# Shaping a minibinder for a DUF2505 protein

The starting design is a helical minibinder of 80 residues, set against a DUF2505 domain-containing protein from Brevibacterium senegalense.

Target sequence: MRTFTLTGRSALPPTRLRAGLTDPDMWRGQGGEVTRGDDGTLTVDIPLAADSVPQSLARYVPESAALRMRVDPAAEAAAGSPQQARLTVTVPGAPVAVSVDLAAEEDGDGARVTADAEVSSSVPLLGPMVESAVEPVVRAQLREKLDQLVDLG

Starting binder: SIEERLARYLRRLQEYLEEHGMHDVAFVLMLPILMGREDLAEELLREIAEDAPPEIREVIEELIEIVRELKRRREAAEAQ

A model of the two together, with the target as the first chain:
Amino acid sequence: MRTFTLTGRSALPPTRLRAGLTDPDMWRGQGGEVTRGDDGTLTVDIPLAADSVPQSLARYVPESAALRMRVDPAAEAAAGSPQQARLTVTVPGAPVAVSVDLAAEEDGDGARVTADAEVSSSVPLLGPMVESAVEPVVRAQLREKLDQLVDLG
Amino acid sequence: SIEERLARYLRRLQEYLEEHGMHDVAFVLMLPILMGREDLAEELLREIAEDAPPEIREVIEELIEIVRELKRRREAAEAQ
């Protein structure tokens, strides 16, 4: 298992950032298909060849390869308390999983956002190598999304 | 076993790729291997070898043999 933490700062308060995380339009902009559940969760399916790898490598990605993301917001917190969400990412058909605990805390008139990520794979013998290969890509993608989130205003 | 050989040679190639900042290549290489697309894995391995030092080319040649054997075993199992 591999773990890492990213942080960001936004001029927007935590409740506005939570609204951004639960907005399907934040997730659609890269060819993803977004479904909203009755409980407020989002499911995002993104073909890997279309968006998540450099164009020069896309032809080596299996056509069925996709990211499935689930965004699970916690109940909206009271003013002054951190807003929280959990993001999970899987690749159907591949034994790798990513989980991210997101927290937005008040910081002045805005917010400090923390993303605590965990990459795991149970592939016999190959698990550590899968985790090592996935972590830098997930870190870069999460950095980009976190920057997008904090700049919504 | 073939799985142990795969892991050993993949680890060596992954170390090379990571040392050279080629994280996207390392990520993409794992997908076809894990998802049973040995044809795509072989194509990518050949692309990596074009600019690789001789030591890494030898690792890649072994990986291509392993990937081809995995394909043969999978195709044989599917025919049953």

The binder's second helix lies across a largely hydrophobic surface that includes target Leu48, Val53, Val130 and Val134. Its first helix leans on target Met129, and its third on target Tyr60. Every structure and outcome here is computed, and none is measured. Each variant makes substitutions in the template, the best binder so far, and is compared with it.

## 1. Positions 10 and 18

Tryptophan in place of Leu10, with leucine in place of Glu18, is predicted to be advantageous. The indole rests against target Leu126 and Met129, which leucine only grazed, while position 18 gives up a hydrogen bond to target Ser132. Fuller hydrophobic burial may explain the gain, though neither substitution is isolated here. Both enter the template.

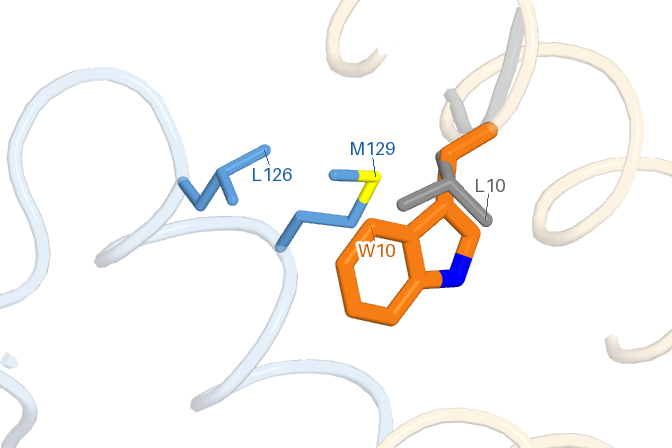
Tryptophan (orange) in place of Leu10 (gray), with target Leu126 and Met129 (blue). Each close-up shows one of several predicted models, with close polar atoms joined by dashes; a bond that most other predictions lack is treated as absent in the text.

## 2. Positions 26, 32 and 34

Combining aspartate in place of Ala26, asparagine in place of Pro32 and valine in place of Leu34 is predicted to be advantageous. Asp26 meets target Ala133 more fully. Asn32 trades contact with target Pro62 for a hydrogen bond to the backbone of target Tyr60. Position 34 shifts from target Val123 and Val130 to target Ala94 and Pro95. Removing proline might also steady the helix, but credit cannot be divided. All three are carried forward.

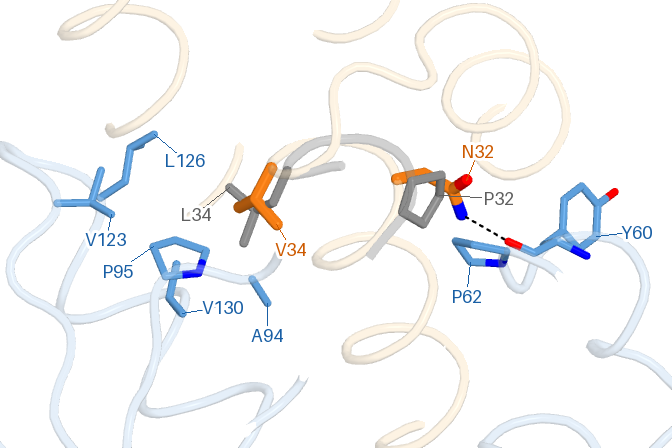
Valine in place of Leu34 and asparagine in place of Pro32, with target Tyr60, Pro62, Ala94 and Pro95.

## 3. Positions 11 and 34

Glutamine in place of Arg11 and asparagine in place of Val34 are predicted to be tolerated, leaving the template unchanged. Gln11 still lies against target Met129. Asn34 leaves target Ala94 and Pro95, but a hydrogen bond to the backbone of target Gly93 may compensate.

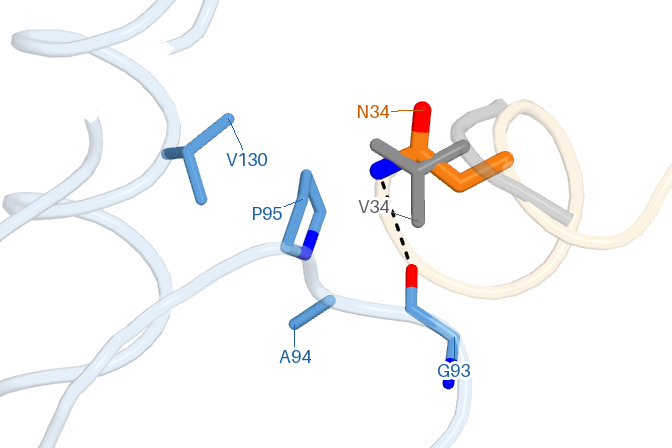
Asparagine in place of Val34, near target Gly93, Ala94 and Pro95.

## 4. Positions 24 and 40

With valine in place of both Asp24 and Leu40, the predicted effect is neutral. Position 24 moves from target Pro54 to target Ser52 and Val53, while Val40 still reaches target Tyr60. The contacts seem roughly equivalent, and neither substitution is kept.

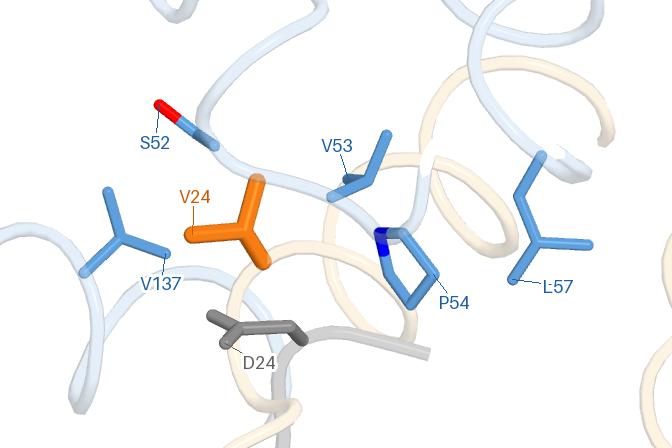
Valine in place of Asp24, beside target Ser52, Val53 and Pro54.

## 5. Positions 4, 27 and 35

A variant with valine in place of Glu4, serine in place of Phe27 and tyrosine in place of Met35 is predicted to be severely damaging. Val4 stays on target Leu125, and Ser27 and Tyr35 hydrogen-bond to the target backbone at Ala133 and Pro92, respectively. However, the phenyl ring that covered target Leu48, Val134 and Val137 is gone. That is the likeliest cost, since small, polar serine cannot bury such a patch.

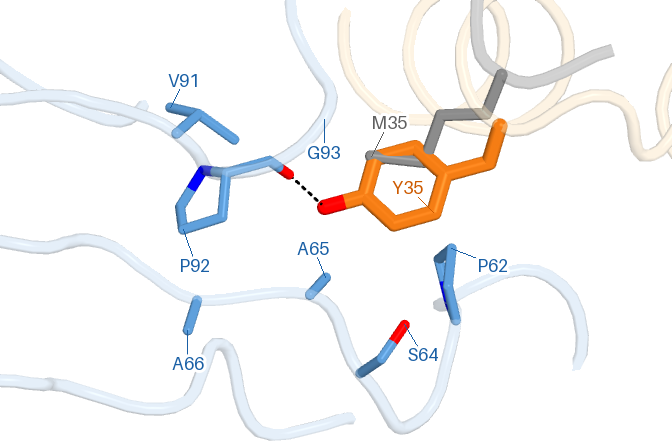
Tyrosine in place of Met35, with target Pro62, Pro92 and Gly93.

## 6. Positions 6 and 7

Isoleucine in place of Leu6, together with tyrosine in place of Ala7, is predicted to be damaging. Ile6 adds contact with target Leu125, which position 7 leaves for target Met129. Further away, binder Val34 loses target Ala94 and binder Met35 loses target Gly93, so the added bulk may shift how the binder sits.

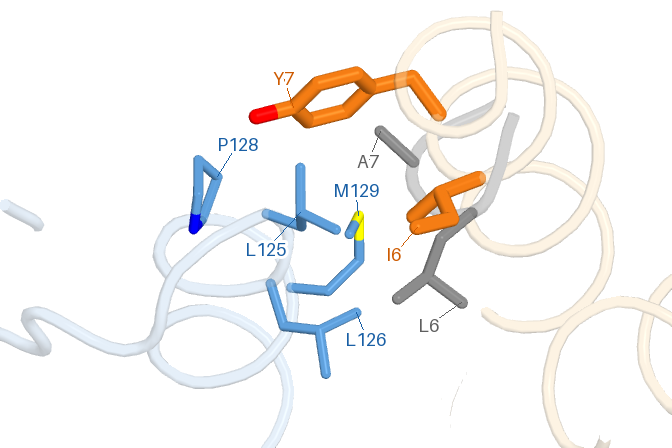
Isoleucine in place of Leu6 and tyrosine in place of Ala7, near target Leu125, Leu126 and Met129, with the old binder overlaid on the new pose.

## 7. Position 26

On its own, tyrosine in place of Asp26 is predicted to be damaging. It keeps contact with target Ala133 and adds packing and a hydrogen bond at target Ser132. These contacts do not explain the loss.

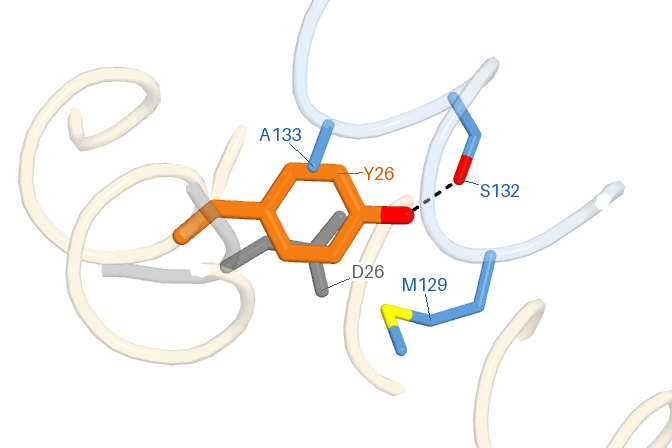
Tyrosine in place of Asp26, beside target Ser132 and Ala133.

## 8. Position 24

Glutamate in place of Asp24 is predicted to be tolerated. The longer side chain preserves both the negative charge and the contact with target Pro54. The template keeps aspartate.

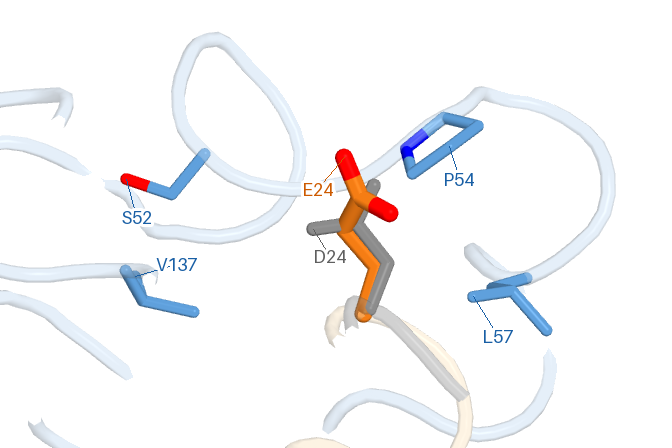
Glutamate in place of Asp24, near target Ser52 and Pro54.

## 9. Positions 10, 14 and 34

Leucine in place of Trp10, alanine in place of Gln14 and leucine in place of Val34 are together predicted to be highly damaging. Position 10 loses target Leu126, and alanine cannot supply glutamine's hydrogen bond to the backbone of target Met129. Leu34 reaches target Val123 and Val130 but leaves target Ala94. Parts of both earlier gains are undone, and any of these changes could contribute.

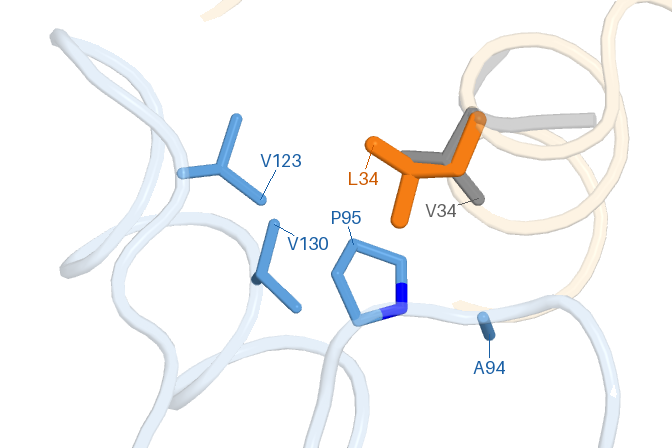
Leucine in place of Val34, among target Ala94, Pro95, Val123 and Val130.

## 10. Position 47

Aspartate in place of Glu47 is predicted to be tolerated. The shorter acid retains the salt bridge to target Arg59 and the hydrogen bond to target Tyr60, giving up only its packing against that tyrosine. The template stands.

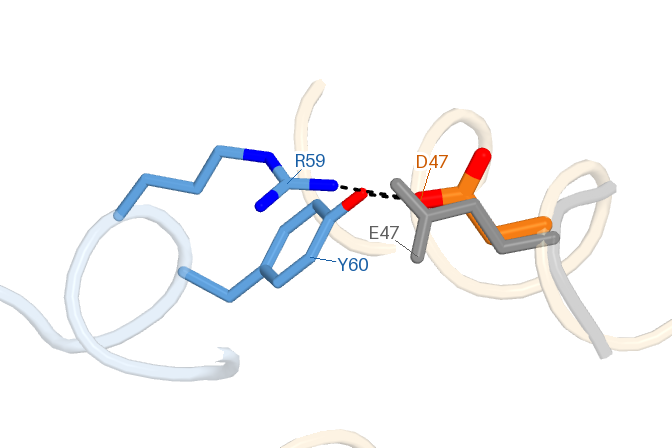
Aspartate in place of Glu47, with target Arg59 and Tyr60.

## 11. Positions 27 and 30

Putting tryptophan in place of both Phe27 and Met30 is predicted to be severely damaging. Trp27 exchanges target Leu48 and Val134 for target Val53 and Ala133, while Trp30 extends to target Pro95 and Val96. Binder Val34 and Met35 lose contacts on that same target loop, suggesting that the large rings crowd the centre of the interface.

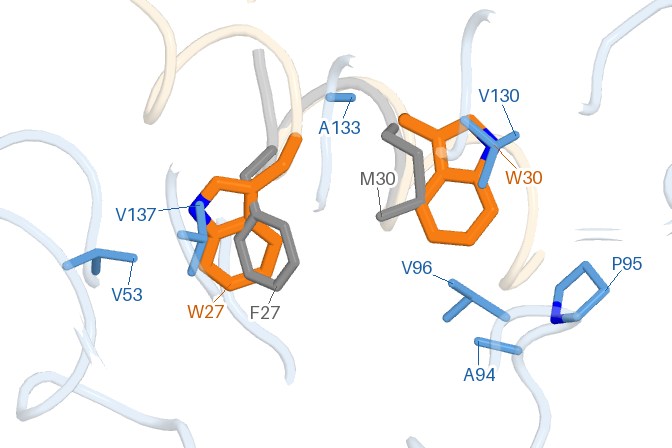
Tryptophan in place of Phe27 and Met30, with target Val53, Pro95, Val130 and Val137.

## 12. Position 47

Arginine in place of Glu47 is predicted to be tolerated, though it is not retained. Reversing the charge removes the salt bridge to target Arg59 and leaves only glancing contact with target Ser56 and Tyr60. The bridge apparently adds little, as is common where water competes for charged groups.

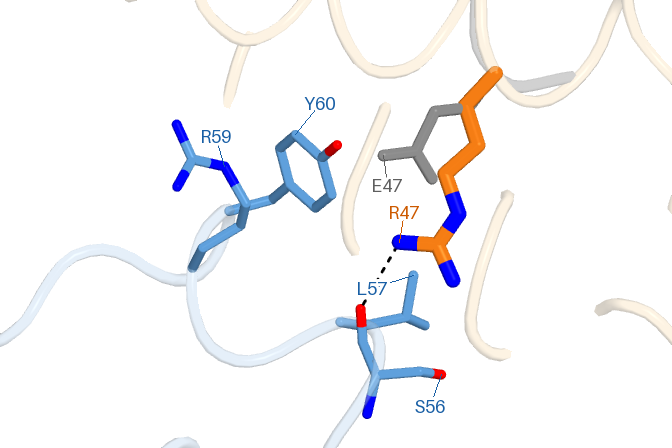
Arginine in place of Glu47, near target Ser56, Arg59 and Tyr60.

## 13. Position 14

For aspartate in place of Gln14, the prediction is neutral. It still touches target Met129, and a new hydrogen bond to target Ser132 may offset the one lost to the methionine's backbone. Glutamine stays in the template.

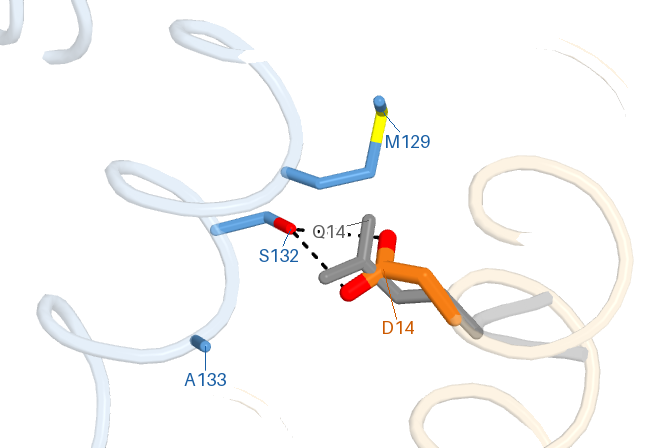
Aspartate in place of Gln14, beside target Met129 and Ser132.

## 14. Positions 25 and 32

Pairing tryptophan in place of Val25 with isoleucine in place of Asn32 is predicted to be damaging. Position 25 remains on target Leu57. Ile32 touches target Pro62, but its side chain cannot hydrogen-bond to the backbone of target Tyr60. Binder Met35 and Arg37 also lose contacts. The missing bond or the extra bulk could be responsible.

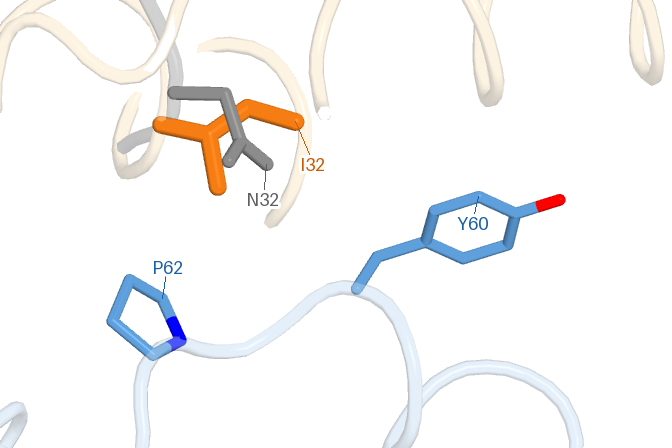
Isoleucine in place of Asn32, with target Tyr60 and Pro62.

## 15. Position 47

Tyrosine in place of Glu47 is predicted to be tolerated. It rests against target Tyr60 without glutamate's salt bridge or hydrogen bond, again suggesting that these are dispensable. The template is unchanged.

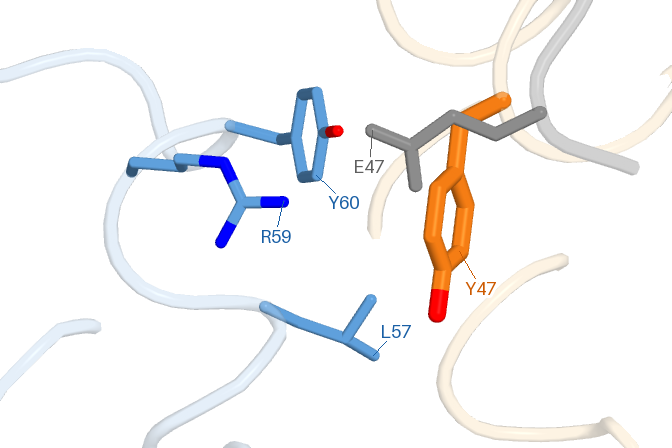
Tyrosine in place of Glu47, near target Leu57, Arg59 and Tyr60.

## 16. Positions 43 and 44

Methionine in place of Glu43 and tryptophan in place of Leu44 are predicted to be tolerated. Trp44 spreads beyond target Tyr60 to target Val53, Leu57 and Val61. Meanwhile, position 43 loses a salt bridge to target Arg59, and binder Val28 and Glu47 lose packing against target Tyr60. Gains and losses may cancel, and the pair is not kept.

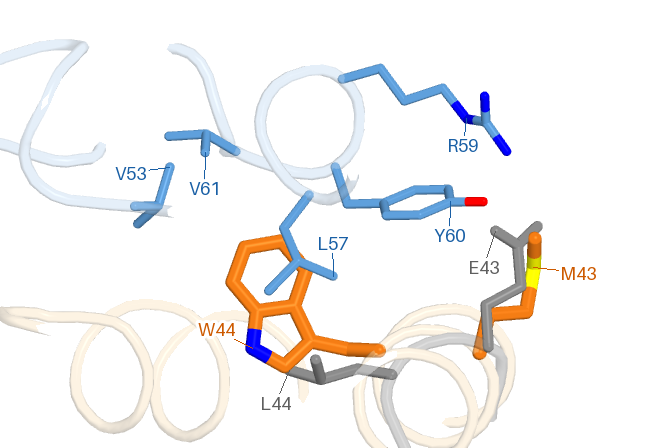
Tryptophan in place of Leu44 and methionine in place of Glu43, with target Val53, Leu57, Arg59 and Tyr60.

## 17. Positions 14 and 32

Leucine in place of both Gln14 and Asn32 is predicted to be highly damaging. The amides' hydrogen bonds to the target backbone at Met129 and Tyr60 disappear. Leu32 lies against target Tyr60 and Pro62, while Leu14 finds no lasting partner. Nonpolar side chains may leave those backbone groups unsatisfied.

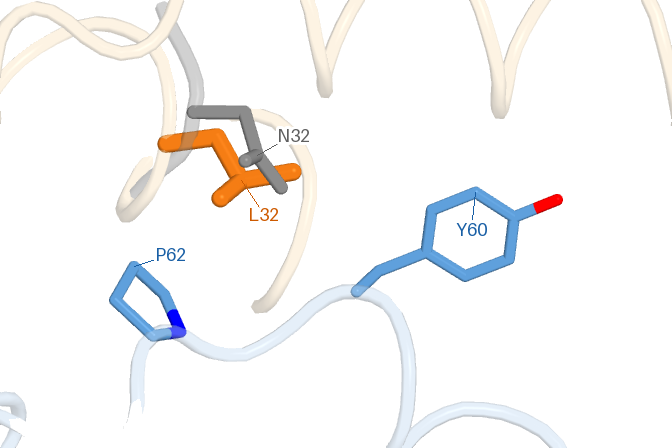
Leucine in place of Asn32, beside target Tyr60 and Pro62.

## 18. Positions 11 and 30

With phenylalanine in place of Arg11 and lysine in place of Met30, the change is predicted to be severely damaging. Position 11 loses target Met129, as does binder Trp10, and position 30 loses target Val130. Placing a charge against this hydrophobic surface is a plausible cause, although lysine is not tested alone.

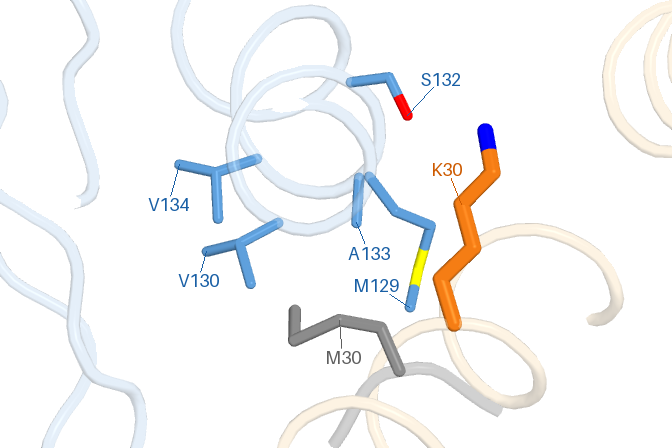
Lysine in place of Met30, near target Val130, Ala133 and Val134.

## 19. Position 18

Glutamate in place of Leu18 is predicted to be advantageous and enters the template. Leucine only brushed target Ser132, and the restored glutamate has no stable target contact. The benefit may be indirect, since binder Gln14 gains a hydrogen bond to that serine. The result also suggests that Trp10 drove the gain in variant 1.

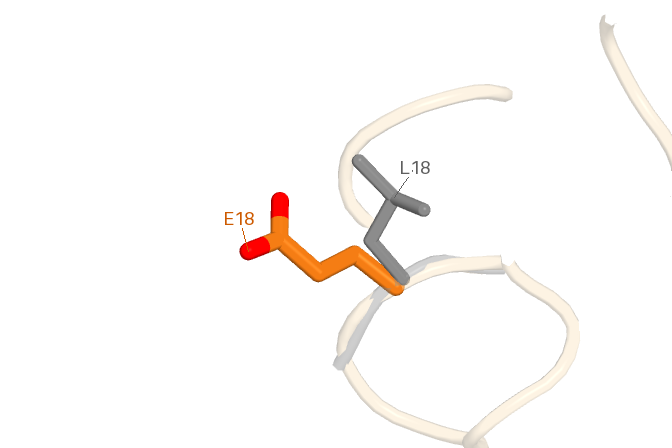
Glutamate in place of Leu18, with the old binder overlaid on the new pose and no target residue near enough to show.

## What this target wants from a binder

Variant 19 is the best design overall and is predicted to be far better than the start. It carries Trp10, Asp26, Asn32 and Val34 as its substitutions.

Final binder: SIEERLARYWRRLQEYLEEHGMHDVDFVLMLNIVMGREDLAEELLREIAEDAPPEIREVIEELIEIVRELKRRREAAEAQ

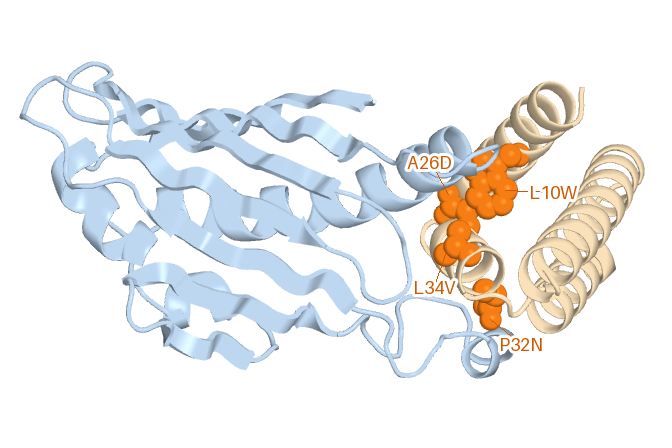
The final complex, with the target pale blue, the binder pale orange and side chains that differ from the start as orange spheres.

The predictions favor a closely fitted hydrophobic centre on the binder's second helix. Phe27 covers target Leu48, Val91, Val134 and Val137, flexible Met30 lies against target Val130 and Ala133, and compact Val34 meets target Ala94 and Pro95. On the first helix, they favor a large aromatic at position 10, against target Met129.

Around this centre, they favor side chains that can hydrogen-bond: binder Asn32 to the backbone of target Tyr60, and glutamine or aspartate at binder position 14 near target Ser132. Binder positions 24 and 47 accept varied chemistry.

They disfavor tyrosine at binder position 26 and the pairing of Ile6 with Tyr7. They also disfavor variants with serine or tryptophan at 27, lysine or tryptophan at 30, or nonpolar residues at 14 and 32, although these warnings all come from combined substitutions.